# Designing a minibinder for a Polyangium TIR domain

This site posed the problem of covering a small greasy patch surrounded by charges of both signs. On the target, a Toll/interleukin-1 receptor (TIR) domain-containing protein from Polyangium, leucines lay between clusters of arginines and acidic residues. Covering charged groups strips away their water, a cost that a binder has to repay.

Target sequence: MNAPLDIFISYSHTDEAYRVELEKHLSLLRRSGAIRSWHDRQIGAGDEWKRAIDGNLNQAAIILLLVSADFVASEYCYDIELKRAMERRAAGEAVVIPIILRQCDGWQNTPFGAVQALPRDGKPIKSWADPDEAWTDVARGIRRVVEKLRAP

Starting design, a 74-residue minibinder: NINEERLDKIVDQAVEALRKYGRTGTYSYKFEDQFAYNMVKADEAIDTDPEKFEKYLKEMEKLLKEYRDYYESQ

The two are predicted to dock like this:
């Protein structure tokens, strides 16, 4: 059994509920030792070290971007975390996976606009009749990336 | 509560099976997808809808049995 692959989740705090749902659907992967997940969380008003680039963002094998209008509008997520994620992707250090939460303007002009997104066909989570089916599709895509990264 | 224990037990058994039979291959990925979906649904129903909880828990048990049978048969 290989060591778990580190996954970093970049998201706007406004989308916390989506991040929580994602984590539920990654639970089997995490409990079975395939992945270890981290996310940027602001803990309180005086905790300025949480605004710096997270060490896990710099080391993770997989970077998940929870895309929404709030993500794109967030200076920290869009201008800081996304920039670092795409630098690591360009260097071949990490796989970047956009997860489309809701339809949002301007994302086609982002650095990740050409990266294949989840759920399938880039259909936003919010547009699925059953959100748990959407998250299951997301987890399937992530598992395929994990398999590819672990292949001999 | 007993239903939380039942859910935890079947999830632990699924984890054990995944560790034992490997995590690669199309069949293992189908099992993981289907099991994880039912696991989340069971957790959502555990305190609010006993009939749905039983439905999803039974599906998890069926999936795990089929997974073990696939790798342990012949």
């Amino acid at each position: 059994m290989n060591a778990p692959l580190d996954i970093f989740i970049s998201y706007s705090h406004t989308d916390e509920a989506y991040r929580v749902e994602l984590e539920k659907h990654l639970s089997l992967l995490r409990r079975s030792g395939a992945i270890r997940s981290w996310h940027d969380r602001q803990i309180g008003a005086g905790d300025e070290w949480k605004r710096a680039i997270d060490g896990n963002l710099n080391q993770a094998a997989i970077i998940l971007l929870l895309v929404s209008a709030d993500f794109v509008a967030s200076e920290y997520c869009y201008d800081i975390e996304l920039k670092r994620a795409m630098e690591r992707r360009a260097a071949g250090e990490a796989v970047v996976i956009p997860i489309i939460l809701r339809q949002c303007d301007g994302w086609q002009n982002t650095p990740f606009g050409a990266v294949q997104a989840l759920p399938r066909d880039g259909k936003p989570i919010k547009s699925w009749a059953d959100p748990d089916e959407a998250w299951t599709d997301v987890a399937r895509g992530i598992r395929r990336v994990v398999e590819k990264l672990r292949a001999p | 509560n007993i239903n939380e224990e039942r859910l935890d037990k079947i999830v632990d058994q699924a984890v054990e099976a995944l560790r034992k039979y490997g995590r690669t291959g199309t069949y293992s990925y189908k099992f993981e997808d289907q099991f994880a979906y039912n696991m989340v649904k069971a957790d959502e129903a555990i305190d609010t809808d006993p009939e749905k909880f039983e439905k999803y828990l039974k599906e998890m048990e069926k999936l795990l049995k089929e997974y073990r049978d696939y790798y342990e048969s012949q």

Nothing was measured: all structures and outcomes here came from computational prediction.

The binder's helix 1 lay against target Leu28, Arg31 and Ser32. After a loop, helix 2 ran from target Arg140, Arg143 and Glu147, across Leu28, toward Asp130 and Asp132. Each mutant carried one binder edit and was compared with the best design so far.

## Helix 2 and the target's charged surface

My read on Glu32 to Leu was a large predicted loss in affinity. The binder's glutamate had rested against target Leu28 and formed a salt bridge with Arg143, whereas the mutant could not be placed reliably on the target. Leucine might have suited the greasy neighbor, but it offered the arginine no countercharge.

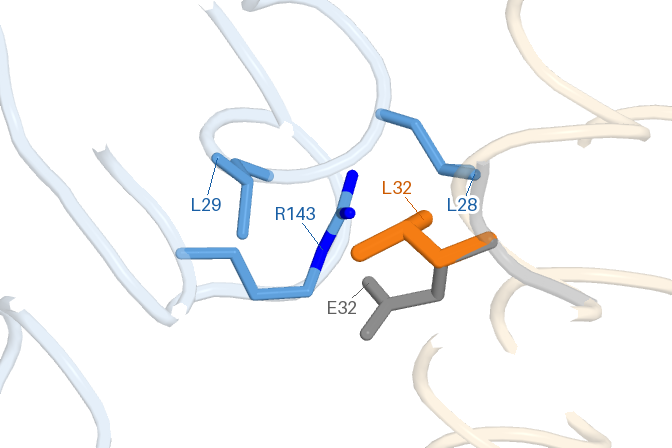
Glu32 to Leu, overlaid on the earlier pose near target Leu28, Leu29 and Arg143, with the old side chain gray, the new one orange and target residues blue. Here and below, any dashes link polar atoms that lie close in one sampled model; only those that persist from model to model count as bonds in the text.

Ala45 to Val was likely neutral for binding, by the prediction. Neither side chain kept up any contact with the target, so the added bulk presumably had nothing to act on. Ala45 stayed.

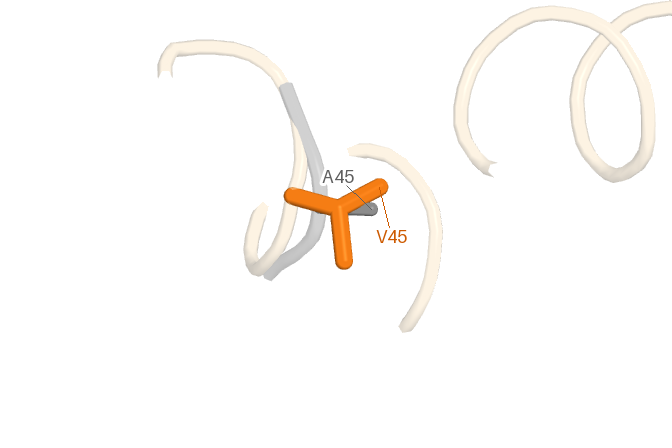
Ala45 to Val, with no target residue near enough to show.

Introduced into the best design so far, Tyr37 to Phe produced a predicted gain in binding and was kept. The tyrosine had hydrogen-bonded to target Asp130 and leaned on Asp132; phenylalanine retained only the Asp132 contact. Perhaps the hydroxyl's bond had not repaid the cost of removing it from water.

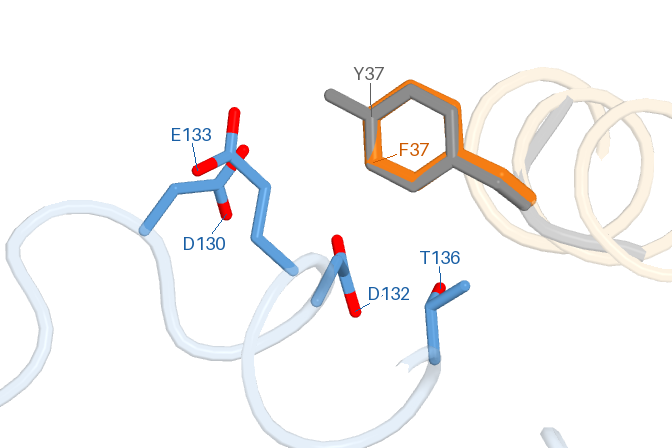
Tyr37 to Phe beside target Asp130, Asp132, Glu133 and Thr136.

From what the model said, Lys41 to Ile likely diminished binding severely. The lysine had formed salt bridges with target Asp130 and Asp132, and without it the model found no dependable arrangement of the complex. A short hydrocarbon branch could not balance those carboxylates, which probably explained the loss.

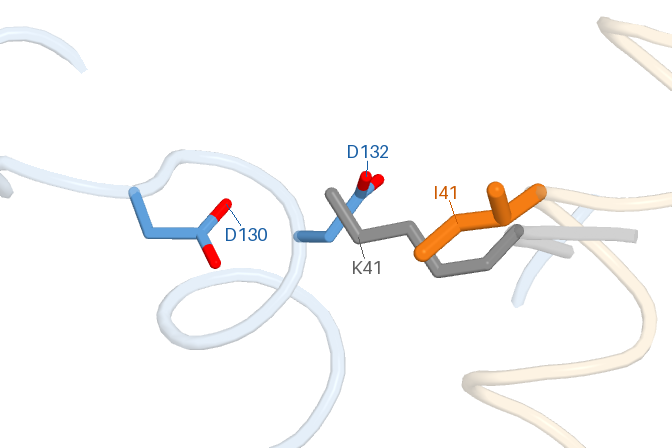
Lys41 to Ile opposite target Asp130 and Asp132.

I read Tyr29 to Glu as a probable gain in predicted affinity. In the best design so far, the tyrosine had hydrogen-bonded to target Glu147. Glutamate instead lay along Arg140 and made a salt bridge with Arg144, suggesting that the arginine cluster had room for another acid. Glu29 was carried forward alongside Phe37.

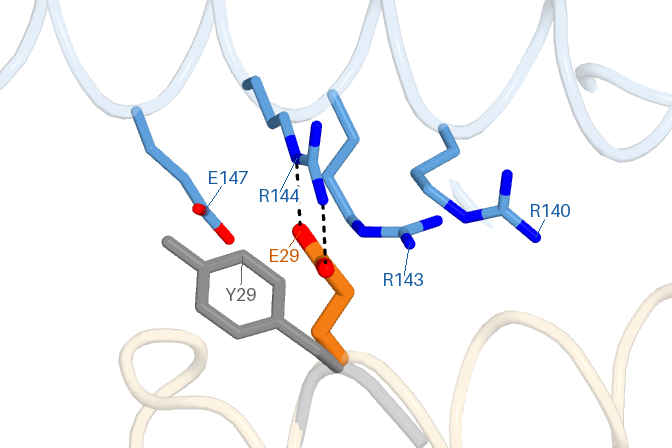
Tyr29 to Glu among target Arg140, Arg143, Arg144 and Glu147.

Glu32 to Val was predicted to be strongly detrimental to binding. Valine still touched target Arg143 but gave up the salt bridge and the Leu28 contact. Elsewhere, binder Leu18 left target Leu28, Arg19 lost its hydrogen bond to the Ser32 backbone, and Asp33 no longer lay against Arg140. Removing an acid from the vicinity of target Glu147 evidently did not compensate.

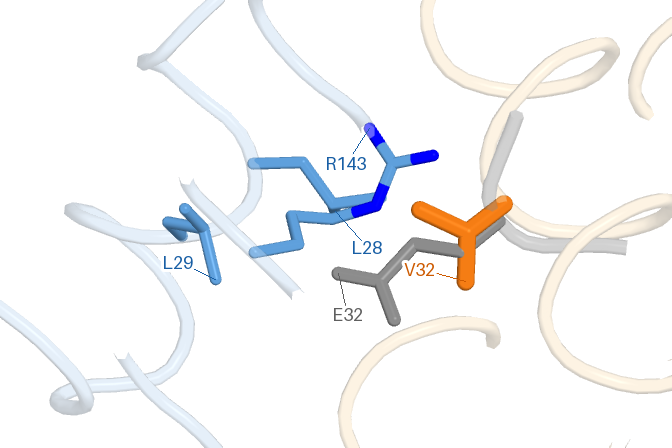
Glu32 to Val near target Leu28, Leu29 and Arg143.

Putting Glu32 to Arg into the best design so far produced a large computed loss in binding. The glutamate's pairing with target Arg143 was gone, and the mutant's position on the target became uncertain. Although target Glu147 was nearby, the reversed charge was probably repelled by Arg143.

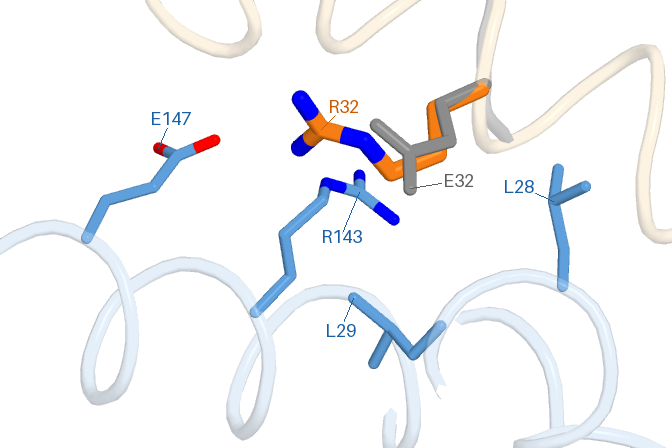
Glu32 to Arg, overlaid on the earlier pose with target Leu28, Leu29, Arg143 and Glu147.

## The loop and the near end of helix 2

According to the model, Arg23 to Ser likely had no real effect on binding. This loop arginine had hydrogen-bonded to target Ser32, while serine only grazed Glu147. Binder Lys41 also stopped lying against target Asp132, and binder Glu44 moved away from that same acid. These changes were apparently minor or offsetting, and Arg23 stayed.

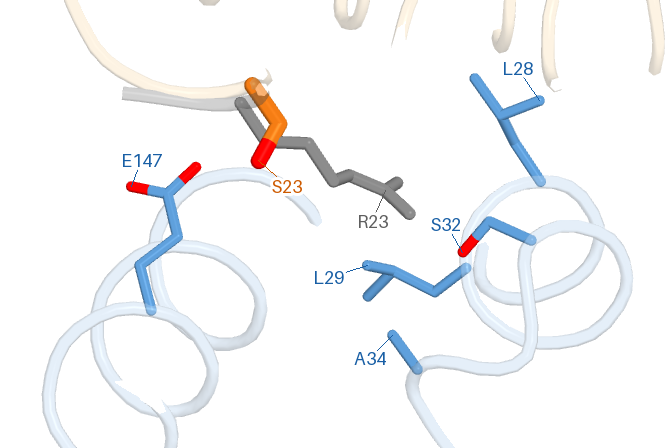
Arg23 to Ser near target Leu28, Leu29, Ser32, Ala34 and Glu147.

My read on Asp33 to Trp was a steep drop in predicted affinity. The aspartate had sat against target Thr136 and Arg140, with salt bridges to Arg140 and Arg143. The mutant yielded no trustworthy binding geometry. Tryptophan can stack on arginine, but here it removed the charge and probably crowded a space suited to a small acid.

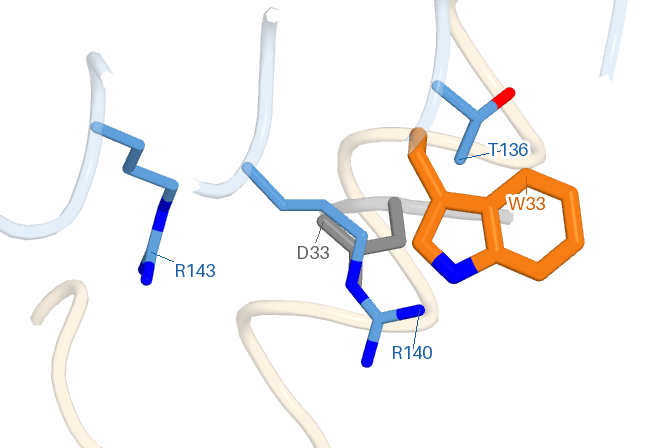
Asp33 to Trp facing target Thr136, Arg140 and Arg143.

Relative to the best design so far, Glu29 to Trp was expected to be very detrimental to binding. The indole touched and hydrogen-bonded to target Glu147, replacing the glutamate's contacts with Arg140 and Arg144. Binder Ala36 and Met39 also came off target Leu28, and Met39 off Ser27. As with the original tyrosine, an aromatic ring engaging Glu147 seemed a poorer match than an acid engaging the arginines.

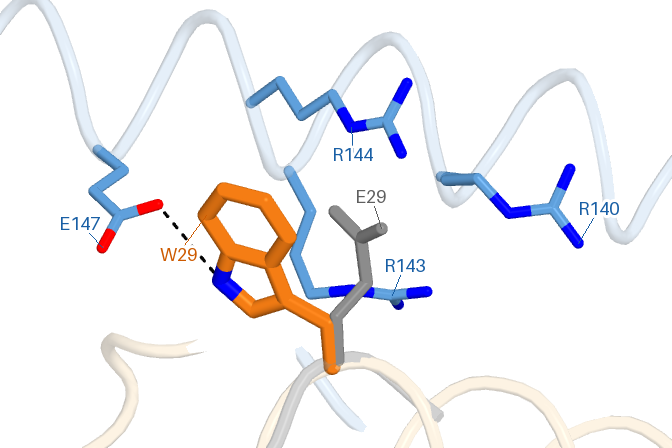
Glu29 to Trp among target Arg140, Arg143, Arg144 and Glu147.

Thr24 to Asp produced no net change in predicted binding and was not kept. Neither residue at this loop position engaged the target consistently. Extra negative charge apparently offered little without a partner in reach.

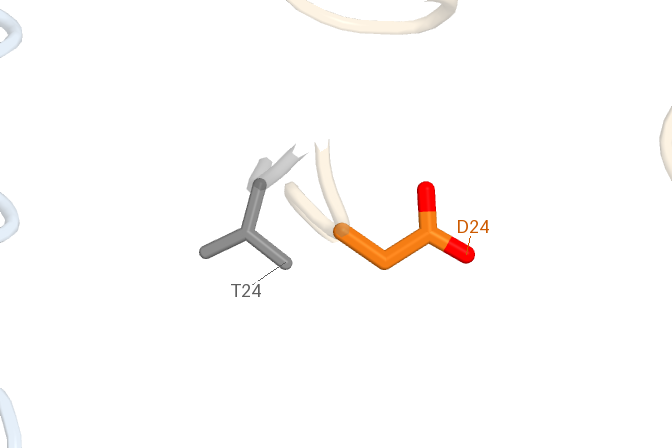
Thr24 to Asp, with no target residue within drawing distance.

## Helix 1 and the acids of helix 2

The model indicated that Asp12 to Trp likely weakened binding greatly. The aspartate on helix 1 had formed a salt bridge with target Arg31, and tryptophan found no lasting contact in exchange. Binder Arg19 gained a hydrogen bond to the Arg31 backbone, Glu32 drew away from target Glu147, and Ala36 and Met39 lost their respective contacts with target Leu28 and Ser27. The missing ion pair was the most direct explanation.

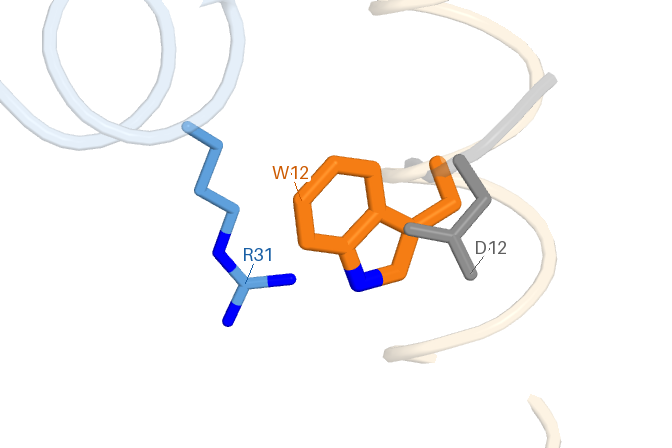
Asp12 to Trp beside target Arg31.

I read Glu32 to Ile as another large loss in predicted affinity. Like valine, isoleucine touched target Arg143 without balancing its charge. Binder Arg23 traded its hydrogen bond to target Ser32 for a salt bridge with Glu147, coming close to Arg150 as well, while Glu29 left target Arg140 and Ala36 left Leu28. Every replacement tried at position 32 had lacked a negative charge and fared badly, pointing to the Arg143 salt bridge as the common cause.

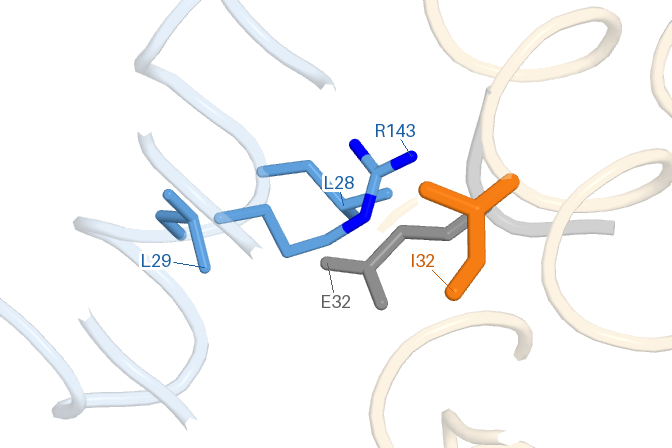
Glu32 to Ile near target Leu28, Leu29 and Arg143.

Asp33 to Pro was likely, in the prediction, highly detrimental to binding. Proline remained against target Arg140 but made no salt bridges. Binder Arg19 picked up the Arg31 backbone and Arg23 touched Glu147, while Asp8 lost its salt bridge to target Arg31 and Ala36 and Met39 again lost contacts. Proline may have strained the helix, although the missing carboxylate was what it shared with tryptophan at this position.

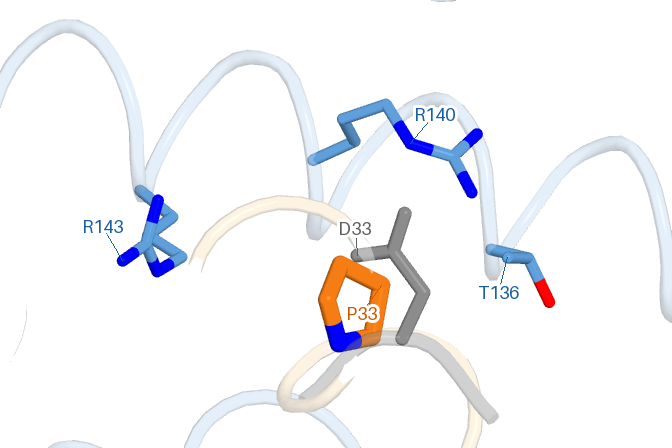
Asp33 to Pro facing target Thr136, Arg140 and Arg143.

Introduced into the best design so far, Val15 to Ala produced a computed gain in binding and joined Glu29 and Phe37. Alanine kept the valine's contacts with target Arg31 and Ser32. Binder Arg19 moved its hydrogen bond from the backbone of Ser32 to that of Arg31, and Arg23 settled against target Glu147. The smaller, helix-friendly residue may have let helix 1 seat more comfortably. Binder Ala36 left Leu28 and Met39 left Ser27 here too, so those departures alone were unlikely to explain the earlier losses.

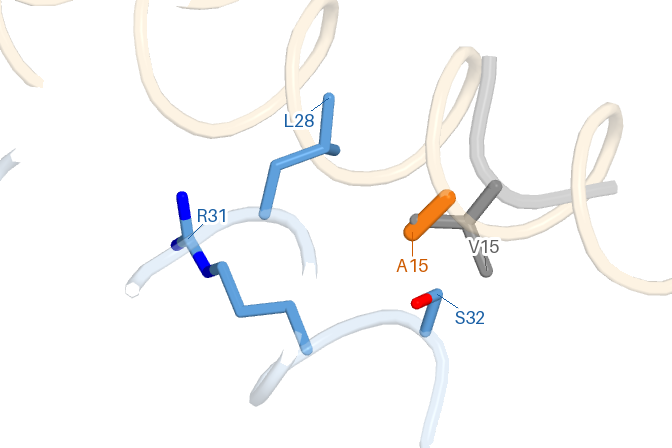
Val15 to Ala against target Leu28, Arg31 and Ser32.

## The loop and the flanks of the interface

From what the model said, Arg23 to Ser, now made with Ala15 present, likely diminished binding sharply. In this background the arginine had both hydrogen-bonded to target Ser32 and formed a salt bridge with Glu147. Serine merely brushed Glu147, and binder Phe37 lost contact with target Glu133. An edit that had been neutral was now costly, probably because the arginine had acquired a larger role.

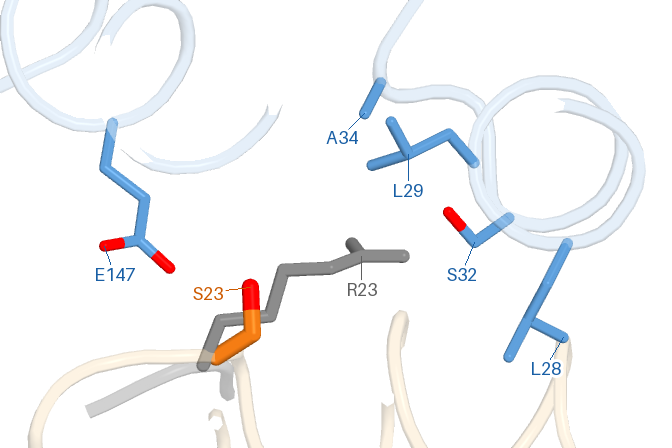
Arg23 to Ser in the Ala15 background, near target Leu28, Leu29, Ser32, Ala34 and Glu147.

My read on Ala14 to Gly was no real difference in predicted affinity. Both residues only skimmed target Leu28, so the methyl group seemed to contribute little to the interface. Ala14 was retained.

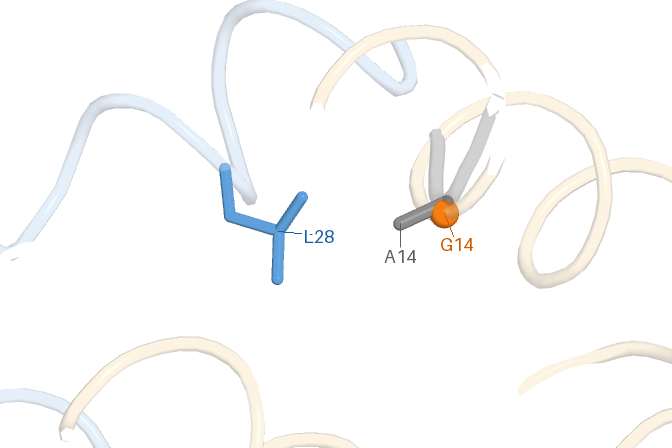
Ala14 to Gly beside target Leu28.

Glu44 to Asp was predicted to be beneficial for binding and was kept. The glutamate had sat near the target's negatively charged Glu21 and Asp132. Aspartate remained near both but added a salt bridge with target Lys24, and binder Arg19 gained contact with target Met1. The shorter side chain plausibly held the same charge in a better place.

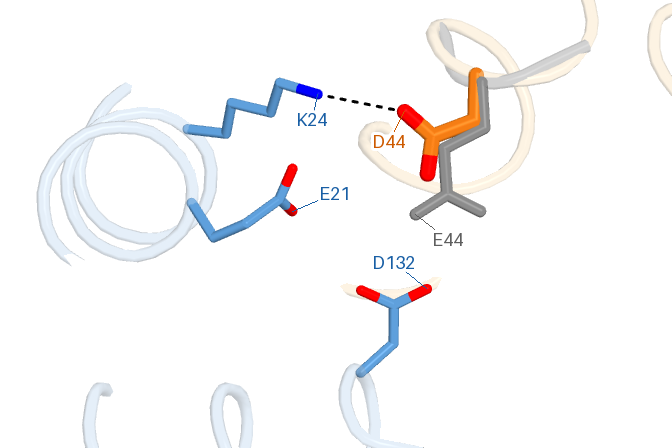
Glu44 to Asp among target Glu21, Lys24 and Asp132.

## The whole interface

The best design overall combined Val15 to Ala, Tyr29 to Glu, Tyr37 to Phe and Glu44 to Asp. It was predicted to bind far better than the starting design, with a confidently modelled interface.

Final sequence: NINEERLDKIVDQAAEALRKYGRTGTYSEKFEDQFAFNMVKADDAIDTDPEKFEKYLKEMEKLLKEYRDYYESQ

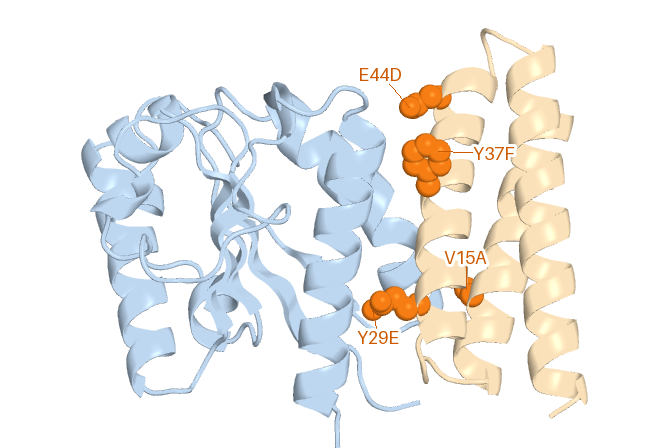
The final complex, with the target pale blue, the binder pale orange and the side chains that differ from the start shown as orange spheres.

Above all, the predictions favored matched charges. The target's arginines called for binder acids: Glu32 for Arg143, Asp33 for Arg140 and Arg143, Glu29 for Arg144, and Asp12 for Arg31, which Asp8 also engaged. Target Asp130 and Asp132 called for a positive side chain, supplied by Lys41. Once Ala15 was present, the predictions also favored Arg23, reaching target Ser32 and Glu147.

Modest trimming suited other positions: alanine at 15 against target Arg31 and Ser32, phenylalanine at 37 against Asp132 and Glu133, and aspartate at 44 beside Lys24. Binder Leu18, Phe35 and Met39 covered target Leu28, and Val40 lay against Lys24 and His25, though no edit tested these residues. The edits at binder positions 14, 24 and 45 made little predicted difference.

The changes to avoid, by these predictions, were hydrophobic replacements for the paired charges, a positive charge at 32, proline at 33, and shortening Arg23 once it had engaged Glu147.